# Mutating a helical minibinder against a MarR family protein

The target was a MarR family protein from *Actinoalloteichus hoggarensis*, and the binder was a 69-residue minibinder with two helices.

Target sequence: MVATEIRALLLRMRIHIADATAQTRPAHLDQTADTLLLACGRTERTLTDLATETGQTTDTALDGALDLQAHGLITLSADARLIGTTPAGDRLRHERITAITAVLAAPYDVPPALPPDPRSPLQEIDRALHAIDRLHTPTENPPETP

Starting binder: MSERERERLERELIRLEFRISDLINELEAILDAIDRDPGSKELKKKLRKKLKELGDAIKEYREVAREAR

Structure prediction before any mutation:
Amino acid sequence: MVATEIRALLLRMRIHIADATAQTRPAHLDQTADTLLLACGRTERTLTDLATETGQTTDTALDGALDLQAHGLITLSADARLIGTTPAGDRLRHERITAITAVLAAPYDVPPALPPDPRSPLQEIDRALHAIDRLHTPTENPPETP
Amino acid sequence: MSERERERLERELIRLEFRISDLINELEAILDAIDRDPGSKELKKKLRKKLKELGDAIKEYREVAREAR
């Protein structure tokens, strides 16, 4: 029962995050390129640092950067070492931040697949933690009668 | 607030978004492992710990988002 409630909570969060991501990700960018774009900024950074921050290999990050450049979302230096966002890339990053903030920081009550529930993601997590703690707290043992 | 500070806060929000997504994935993997070994106290402790980490990450996200406004 507690596991089922936790799965439902995670599914609701995943659905809302996915909806916000889909609203702000160009349809032809894969997740790897999208992740790299969002970690960038107008201040140039090394591709190696961004690969490290996003948990990607340098080869994977380079593939994503080339895709982003082809879509006009980032620029690469001539040696492909430095990367920064274009104004179009910055607009997409800002749209994503706005959409995700609405999911994570906005007032409570966004369950998509269940009856309306005013509890926030934080309230649902807190309830699940308490439910886990009740399962591991021994009921003060009435001795079993032999 | 300077543009550089706003960019720093926005990078932090993106980092937290990805951490939250990773924690969701880890929690589902832990739940799948619990389905295969329902008596494991260690998996249940791991579940609680990761769920707490998810809540803490969401709290941090909300704090940073407030600062970035």
């Amino acid at each position: 029962m507690v596991a089922t409630e936790i799965r439902a909570l995670l599914l609701r969060m995943r659905i809302h995050i996915a909806d916000a991501t889909a609203q702000t990700r160009p349809a032809h960018l894969d997740q790897t390129a999208d992740t790299l774009l969002l970690a960038c900024g107008r201040t140039e950074r090394t591709l190696t640092d961004l690969a490290t921050e996003t948990g990607q290999t340098t080869d994977t990050a380079l593939d994503g950067a080339l895709d982003l450049q082809a879509h006009g979302l980032i620029t690469l230096s001539a040696d492909a070492r430095l990367i920064g966002t274009t104004p179009a890339g910055d607009r997409l990053r800002h749209e994503r931040i706005t959409a995700i903030t609405a999911v994570l920081a906005a007032p409570y009550d966004v369950p998509p697949a269940l009856p309306p529930d005013p509890r926030s993601p934080l309230q649902e997590i807190d309830r699940a933690l308490h439910a886990i703690d009740r399962l591991h707290t021994p009921t003060e043992n009435p001795p079993e009668t032999p | 607030m300077s543009e550089r500070e706003r960019e720093r806060l926005e990078r932090e929000l993106i980092r937290l978004e990805f951490r939250i997504s990773d924690l969701i994935n880890e929690l589902e993997a832990i739940l799948d492992a619990i389905d295969r070994d329902p008596g494991s106290k260690e998996l249940k402790k791991k579940l609680r710990k990761k769920l707490k980490e998810l809540g803490d990450a969401i709290k941090e996200y909300r704090e940073v988002a407030r600062e970035a406004r």

The site was mostly helical. It included a hydrophobic surface around target I6, L10, M13, I125 and L129 and another around L38, I97, I100 and L104, with charged residues such as R7, R14, R93 and D133 at the margins.

All structures were computed, and every effect on binding reflects a model's assessment of the interface, not a measurement. Each design was made from the current lead, initially the starting binder, and compared with it. Its mutations were carried forward only if it became the lead. Mutations always refer to the binder, and their contact partners belong to the target.

## S21D+K44R+R48H

In helix 1, binder S21 grazed target I17. In helix 2, K44 grazed target H136, while R48 lay against target L129 and I132 and formed a salt bridge with D133.

Predicted binding was essentially unchanged. H48 kept the packing and hydrogen-bonded to target D133, apparently an adequate substitute for the salt bridge. D21 and R44 contributed little contact.

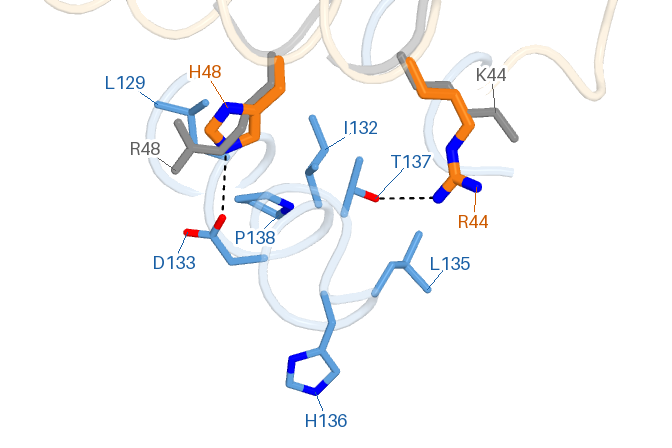
R48H and K44R near target L129, I132, D133 and H136, with old side chains gray, new ones orange and target residues blue. The close-ups each come from a single predicted structure, whose polar contacts are dashed; the discussion ignores those that don't recur across predictions.

## E7M+E10K+A65K

Binder E7 hydrogen-bonded to target T43 and the backbone of R42 and T43. E10 rested on target I97, and A65 brushed target T101 and A105.

The design was predicted to diminish binding sharply. The binder shifted, none of the new side chains held a contact, and binder I14 left target L38 and I97. Methionine could not reproduce the glutamate's hydrogen bonds, which may have loosened this end of helix 1.

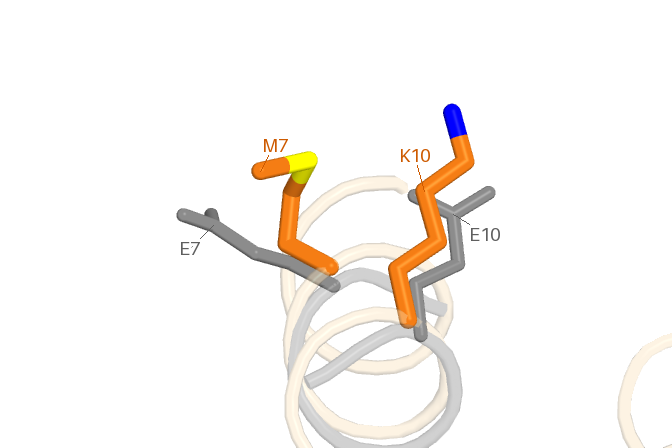
E7M and E10K, with the old binder laid onto the new pose and no target residue near enough to draw.

## E10K+E17F+L54Y

Binder E10 touched target I97, E17 lay on target I100, and L54, in helix 2, packed against target M13 and I125.

Together these mutations were predicted to boost binding, and the design became the current lead. F17 packed among target I17, L38 and I100, plausibly because a phenyl ring suited that nonpolar patch better than a carboxylate. K10 hydrogen-bonded to target H94, and Y54 lay on target L10 and I125. Binder E7 traded its backbone hydrogen bonds for a salt bridge with target R93. No single mutation could be given the credit.

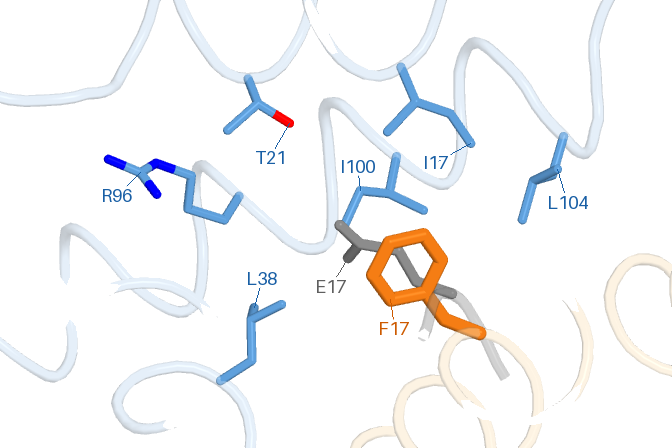
E17F among target I17, T21, L38, I100 and L104.

## E7D+E28I+Y54F

Binder E7 and E28 formed salt bridges with target R93 and R14, respectively, and Y54 rested on target L10 and I125.

Predicted binding fell. The shorter D7 hardly reached target R93, while I28 exchanged its salt bridge for packing on target L10 and L11. F54 met target L10, M13 and I132. The lost charge pairs may have contributed, as may helix 2 contacts lost at target I6 and L129.

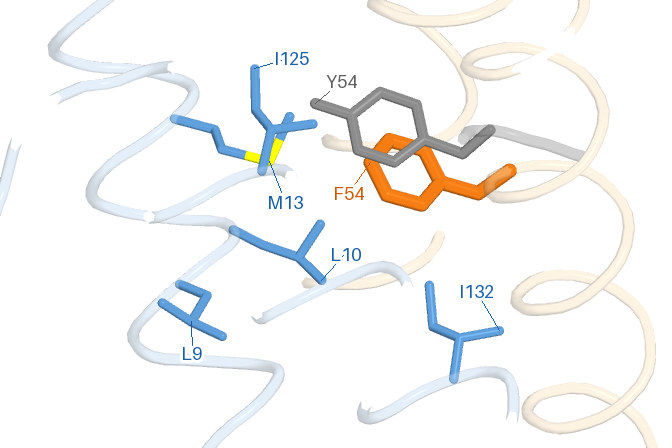
Y54F beside target L9, L10, M13, I125 and I132.

## F18H+L51F+G55A

Binder F18 packed against target T35, L38, A39 and T54. L51 sat among target I6, I125, A128 and L129, and G55 skimmed target L122 and I125.

This set was predicted to diminish binding. H18 made no lasting contact, and A55 added little. F51 reached further, to target L9 and I132, but binder R48 and K52 came off target L129. The bulkier ring may have displaced its neighbours while histidine left the F18 patch uncovered.

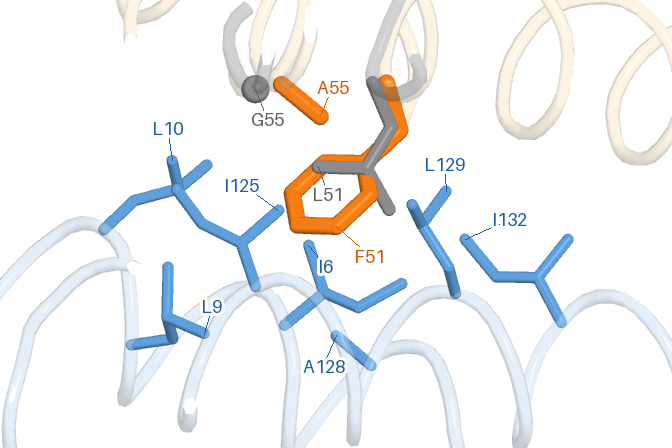
L51F and G55A near target I6, L9, I125, A128, L129 and I132.

## F18Y+D35N+Y54E

Binder F18 covered the patch around target A39, D35 paired with target R7, and Y54 packed on target L10 and I125.

The computed effect was weaker binding. Y18 packed only on target T35, hydrogen-bonding to its backbone. Neutral N35 lost the salt bridge, and E54 retained only target I125. Reduced packing, the missing charge pair and a carboxylate on a nonpolar surface were all plausible costs.

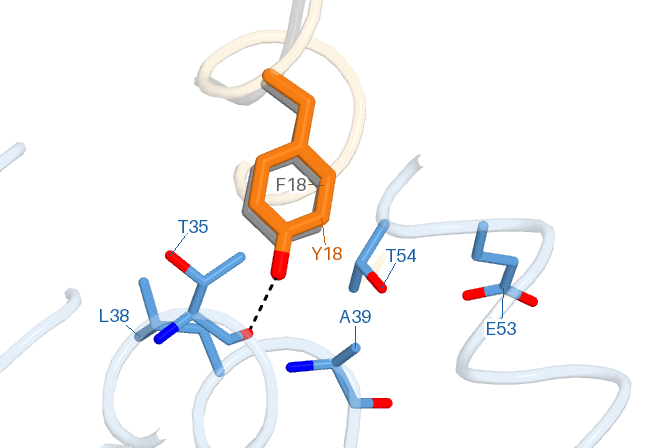
F18Y beside target T35, L38, A39, E53 and T54.

## E7K+L31I+R48Y

Binder E7 paired with target R93, and L31 packed on target A3, I6 and R7. R48 combined packing on target L129 and I132 with its salt bridge to D133.

Binding was predicted to drop steeply. I31 and Y48 preserved the packing, but their predecessors' polar contacts disappeared, including the backbone hydrogen bond from binder position 31 to target R7. K7 found no partner, and binder K10 and I14 lost contacts. Reversing the charge opposite target R93 may have unsettled helix 1.

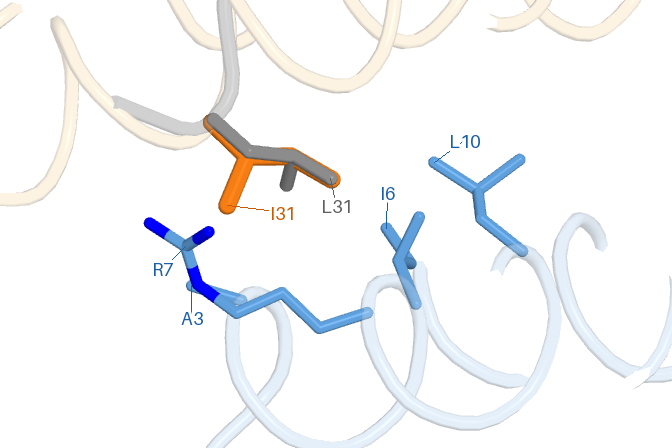
L31I near target A3, I6, R7 and L10, with the old binder laid onto the new pose.

## I14G+G55T+R69K

Binder I14 packed between target L38 and I97. G55 lightly touched target L122 and I125, and the terminal R69 had no stable partner.

These mutations were predicted to diminish binding. G14 made no contact, binder K10 let go of target H94 and I97, and T55 and K69 offered little. Glycine removes packing surface and tends to destabilize helices, making I14G the likeliest cause.

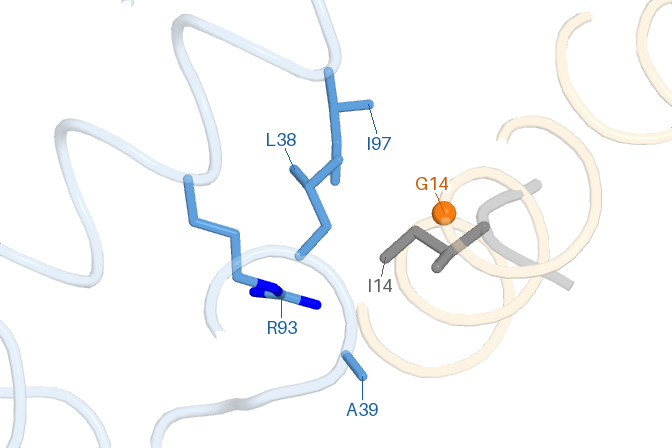
I14G near target L38, A39, R93 and I97.

## I24E+L27R+E28D

Binder I24 and L27 both lay on target L10, with I24 also touching R14. Binder E28 formed a salt bridge with that arginine.

A large loss of binding was predicted. E24 merely grazed target I17, R27 stayed on target L10, and D28 lost its partner. Polar contacts at binder E7 and K10 also vanished. Placing charges over the hydrophobic target L10 was probably costly.

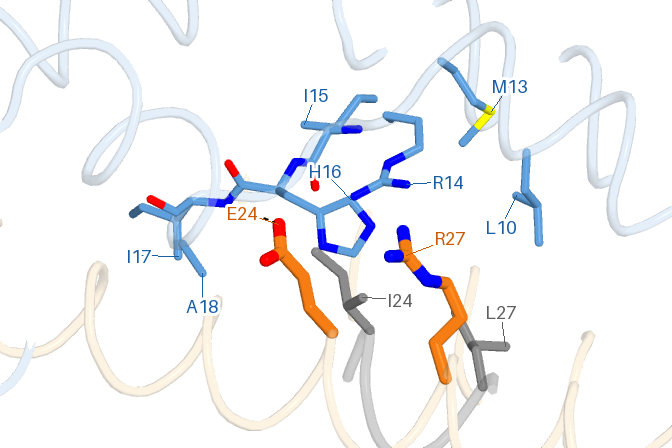
I24E and L27R near target L10, M13, R14 and I17.

## Y61V+A65R+R66N

In helix 2, binder Y61 packed on target T101 and L104 and hydrogen-bonded to T101. A65 skimmed the same threonine, and R66 made no sustained contact.

The combination was predicted to diminish binding greatly. V61 kept the packing partners but not the hydrogen bond, and binder R62 lost its bond to the target L104 backbone. R65 gained packing on target T101, A102 and A105, while N66 remained free. Valine probably replaced the tyrosine's ring and hydroxyl poorly.

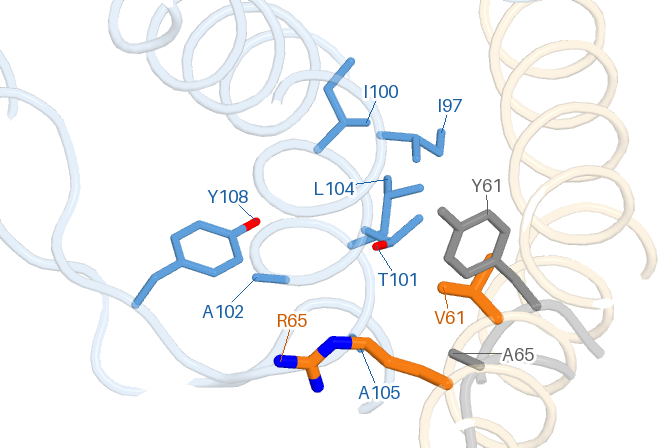
Y61V and A65R near target T101, A102, L104 and A105.

## R11M+I24V+E28D

Binder R11 scarcely touched target R93, I24 packed on target L10 and R14, and E28 paired with target R14.

Predicted binding held about level. In a shifted pose, M11 met target H94, V24 covered target L10, M13 and R14, and D28 kept the salt bridge. New helix 1 packing seemed to offset polar contacts lost by binder E7 and K10. E28D was therefore tolerable when position 24 stayed hydrophobic and L27 remained.

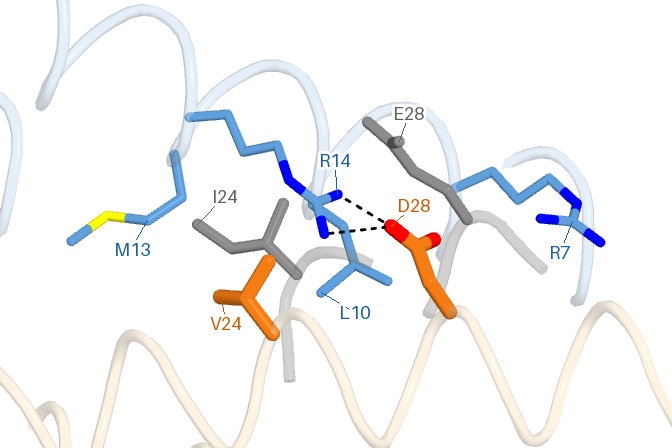
I24V and E28D beside target R7, L10, M13 and R14.

## I24F+Y61R+R66D

Binder I24 sat on target L10 and R14, Y61 engaged target T101 and L104, and R66 had no steady partner.

This design was predicted to bind far more weakly. F24 spread onto target M13 and I17, but R61 hardly touched the tyrosine's former partners, and D66 made no contact. Losing Y61 again was a plausible cause, although the bulk of F24 could also have mattered.

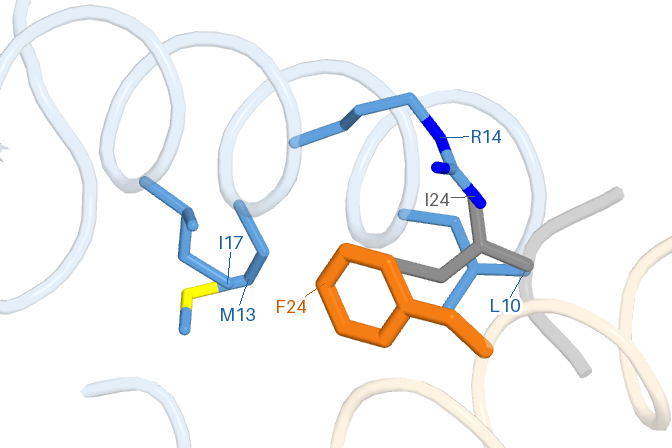
I24F beside target L10, M13, R14 and I17.

## I14W+L31W+R62F

Binder I14 lay between target L38 and I97, and L31 against target A3, I6 and R7. R62 packed on target A105 and L122 and hydrogen-bonded to the L104 backbone.

The mutations were predicted to diminish binding severely. The binder could not be placed with confidence, so no new contacts could be assigned. The tryptophans may have been too large for sites that held aliphatic side chains.

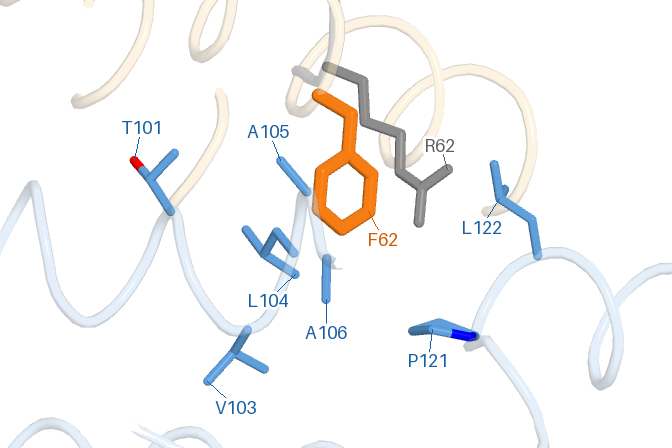
R62F near target L104, A105 and L122, with the variant laid onto the earlier design's pose.

## F18R+E28A+Y54S

Binder F18 covered the patch around target A39, E28 paired with target R14, and Y54 packed on target L10 and I125.

Binding was predicted to stay much the same. The pose shifted, and R18 formed a salt bridge with target E53 and a hydrogen bond to the A39 backbone, despite nearing target R45 and R93. A28 and S54 made only glancing contacts. The new polar bonds and added helix 1 packing may have compensated, suggesting that none of the original side chains was indispensable.

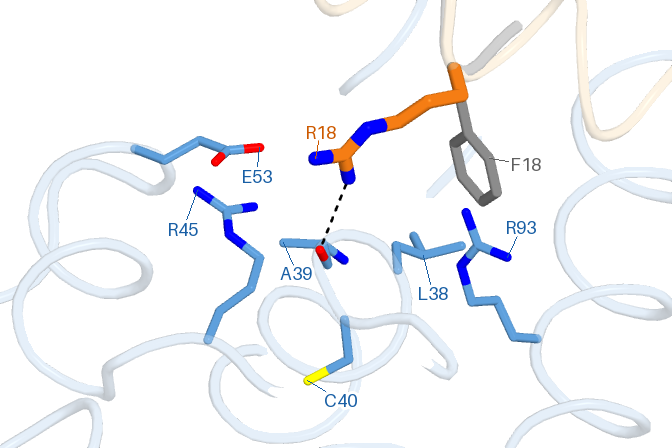
F18R near target A39, R45, E53 and R93, with the old binder laid onto the new pose.

## R11L+F17M+K52L

Binder R11 brushed target R93, F17 packed among target I17, L38 and I100, and K52 lay on target L129.

No appreciable change in binding was predicted. M17 packed on target I17, T21 and L104, L52 stayed on target L129, and L11 remained peripheral. Methionine apparently supplied enough nonpolar surface to stand in for the ring.

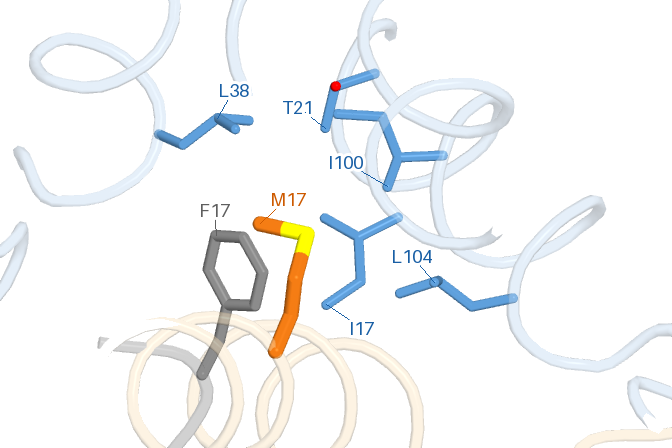
F17M among target I17, T21, L38, I100 and L104.

## F17D+I24F+E28R

Binder F17 occupied the hydrophobic patch at target I17, L38 and I100, while I24 and E28 both engaged target R14.

Predicted binding declined drastically, and the binder adopted a different pose. D17 hydrogen-bonded to target H94 and T98, F24 moved onto target I17, I97 and I100, and R28 grazed target L38 and A39. An acid facing a nonpolar patch and an arginine facing target R14 probably both disfavored the earlier arrangement.

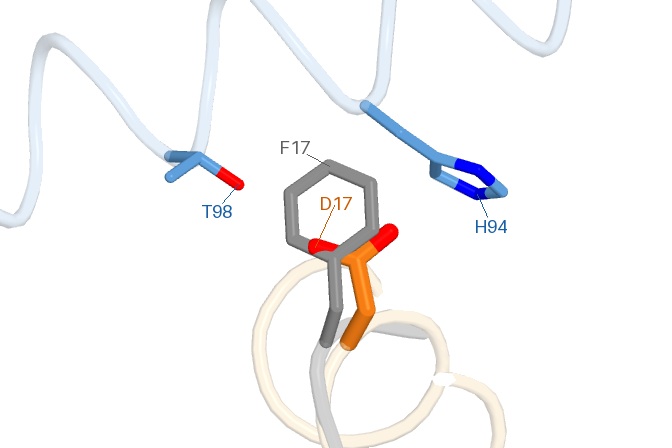
F17D near target H94 and T98, with the old binder laid onto the new pose.

## K10D+K41R+R62L

Binder K10 hydrogen-bonded to target H94 and packed on H94 and I97. K41 had no stable partner, and R62 touched target A105, L122 and the L104 backbone.

The design was predicted to boost binding and became the current lead. D10 kept the bond to target H94, R41 grazed target H136, and L62 packed on target A105 and Y108. Binder R6 and L13 gained packing along the helix bearing target H94, I97 and T101, although binder E7 lost its salt bridge. Better nonpolar contact along this helix may explain the gain, but the mutations were not tested separately.

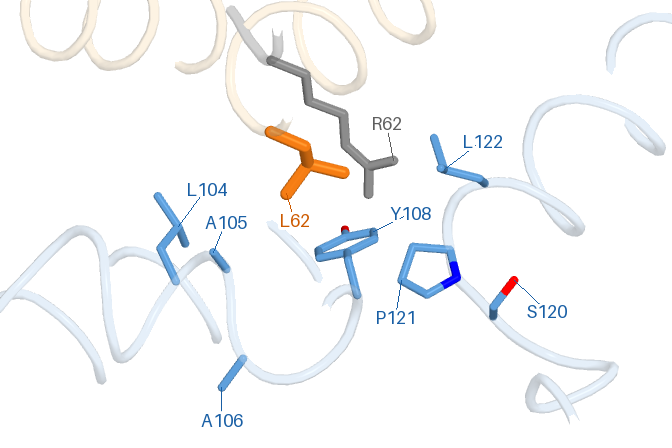
R62L near target L104, A105, Y108 and L122.

## I14L+K45S+R69N

Binder I14 packed on target L38 and I97, and K45 had no steady contact. In the current lead, R69 formed a salt bridge with target D109.

These changes were predicted to diminish binding. L14 kept the isoleucine's partners, S45 skimmed target H136, and N69 lost the salt bridge. That loss was the most evident cost, though leucine's different branching may also have mattered.

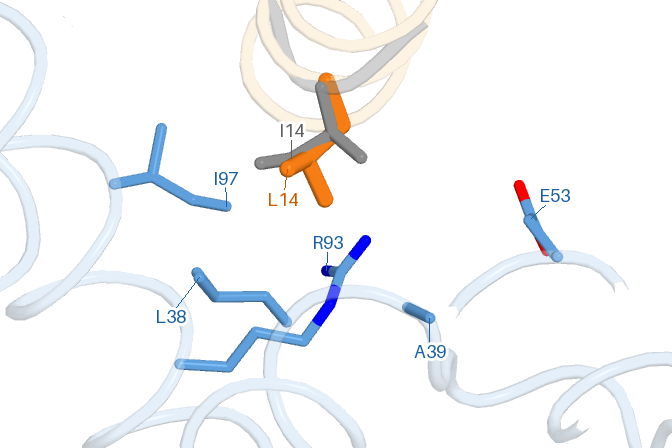
I14L near target L38, A39, E53, R93 and I97.

## What the predictions favor

The best design carried E10D+E17F+K41R+L54Y+R62L relative to the start. It was predicted to bind far better than the starting binder, through a confidently modelled interface.

Final binder: MSERERERLDRELIRLFFRISDLINELEAILDAIDRDPGSRELKKKLRKKLKEYGDAIKEYLEVAREAR

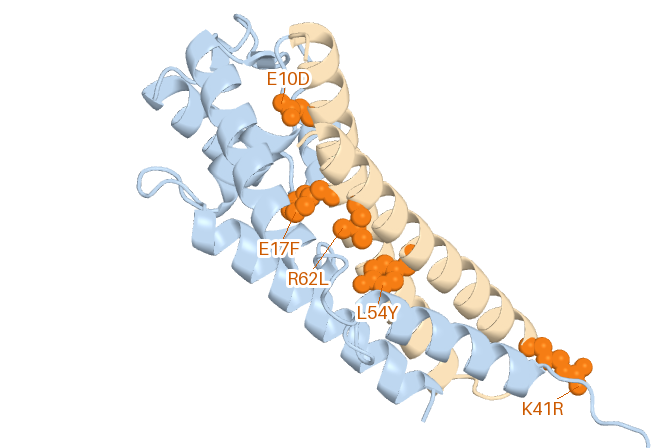
The final complex, with the target pale blue, the binder pale orange and side chains that differ from the start as orange spheres.

Because mutations came in groups, preferences at individual positions remained inferences. On helix 1, the predictions favored isoleucine at binder 14 against target L38 and I97, and phenylalanine or methionine at 17 near target I17. Modest aliphatic side chains at binder 24, 27 and 31 suited the surface around target I6 and L10. Binder 18 accommodated phenylalanine, or arginine paired with target E53.

On helix 2, they favored leucines at binder 47 and 51 against target I6 and its neighbours, tyrosine at 61 on target T101 and L104, and leucine at 62 on target A105 and Y108. Tyrosine at binder 54 packed well but appeared replaceable.

At the polar margins, the best design placed binder D32 and D35 at target R7, D10 at target H94, R48 at target D133 and R69 at target D109. The binder E28 salt bridge to target R14 appeared dispensable, whereas every design that replaced binder E7 fared worse, even though its salt bridge was absent at the end.

The predictions argued against charges on the hydrophobic patches at binder 17, 24 and 27, and against positive charge at 7 or 28, opposite target arginines. They also disfavored designs that removed Y61, put glycine at 14, or brought large aromatic rings to 14, 24, 31 or 51.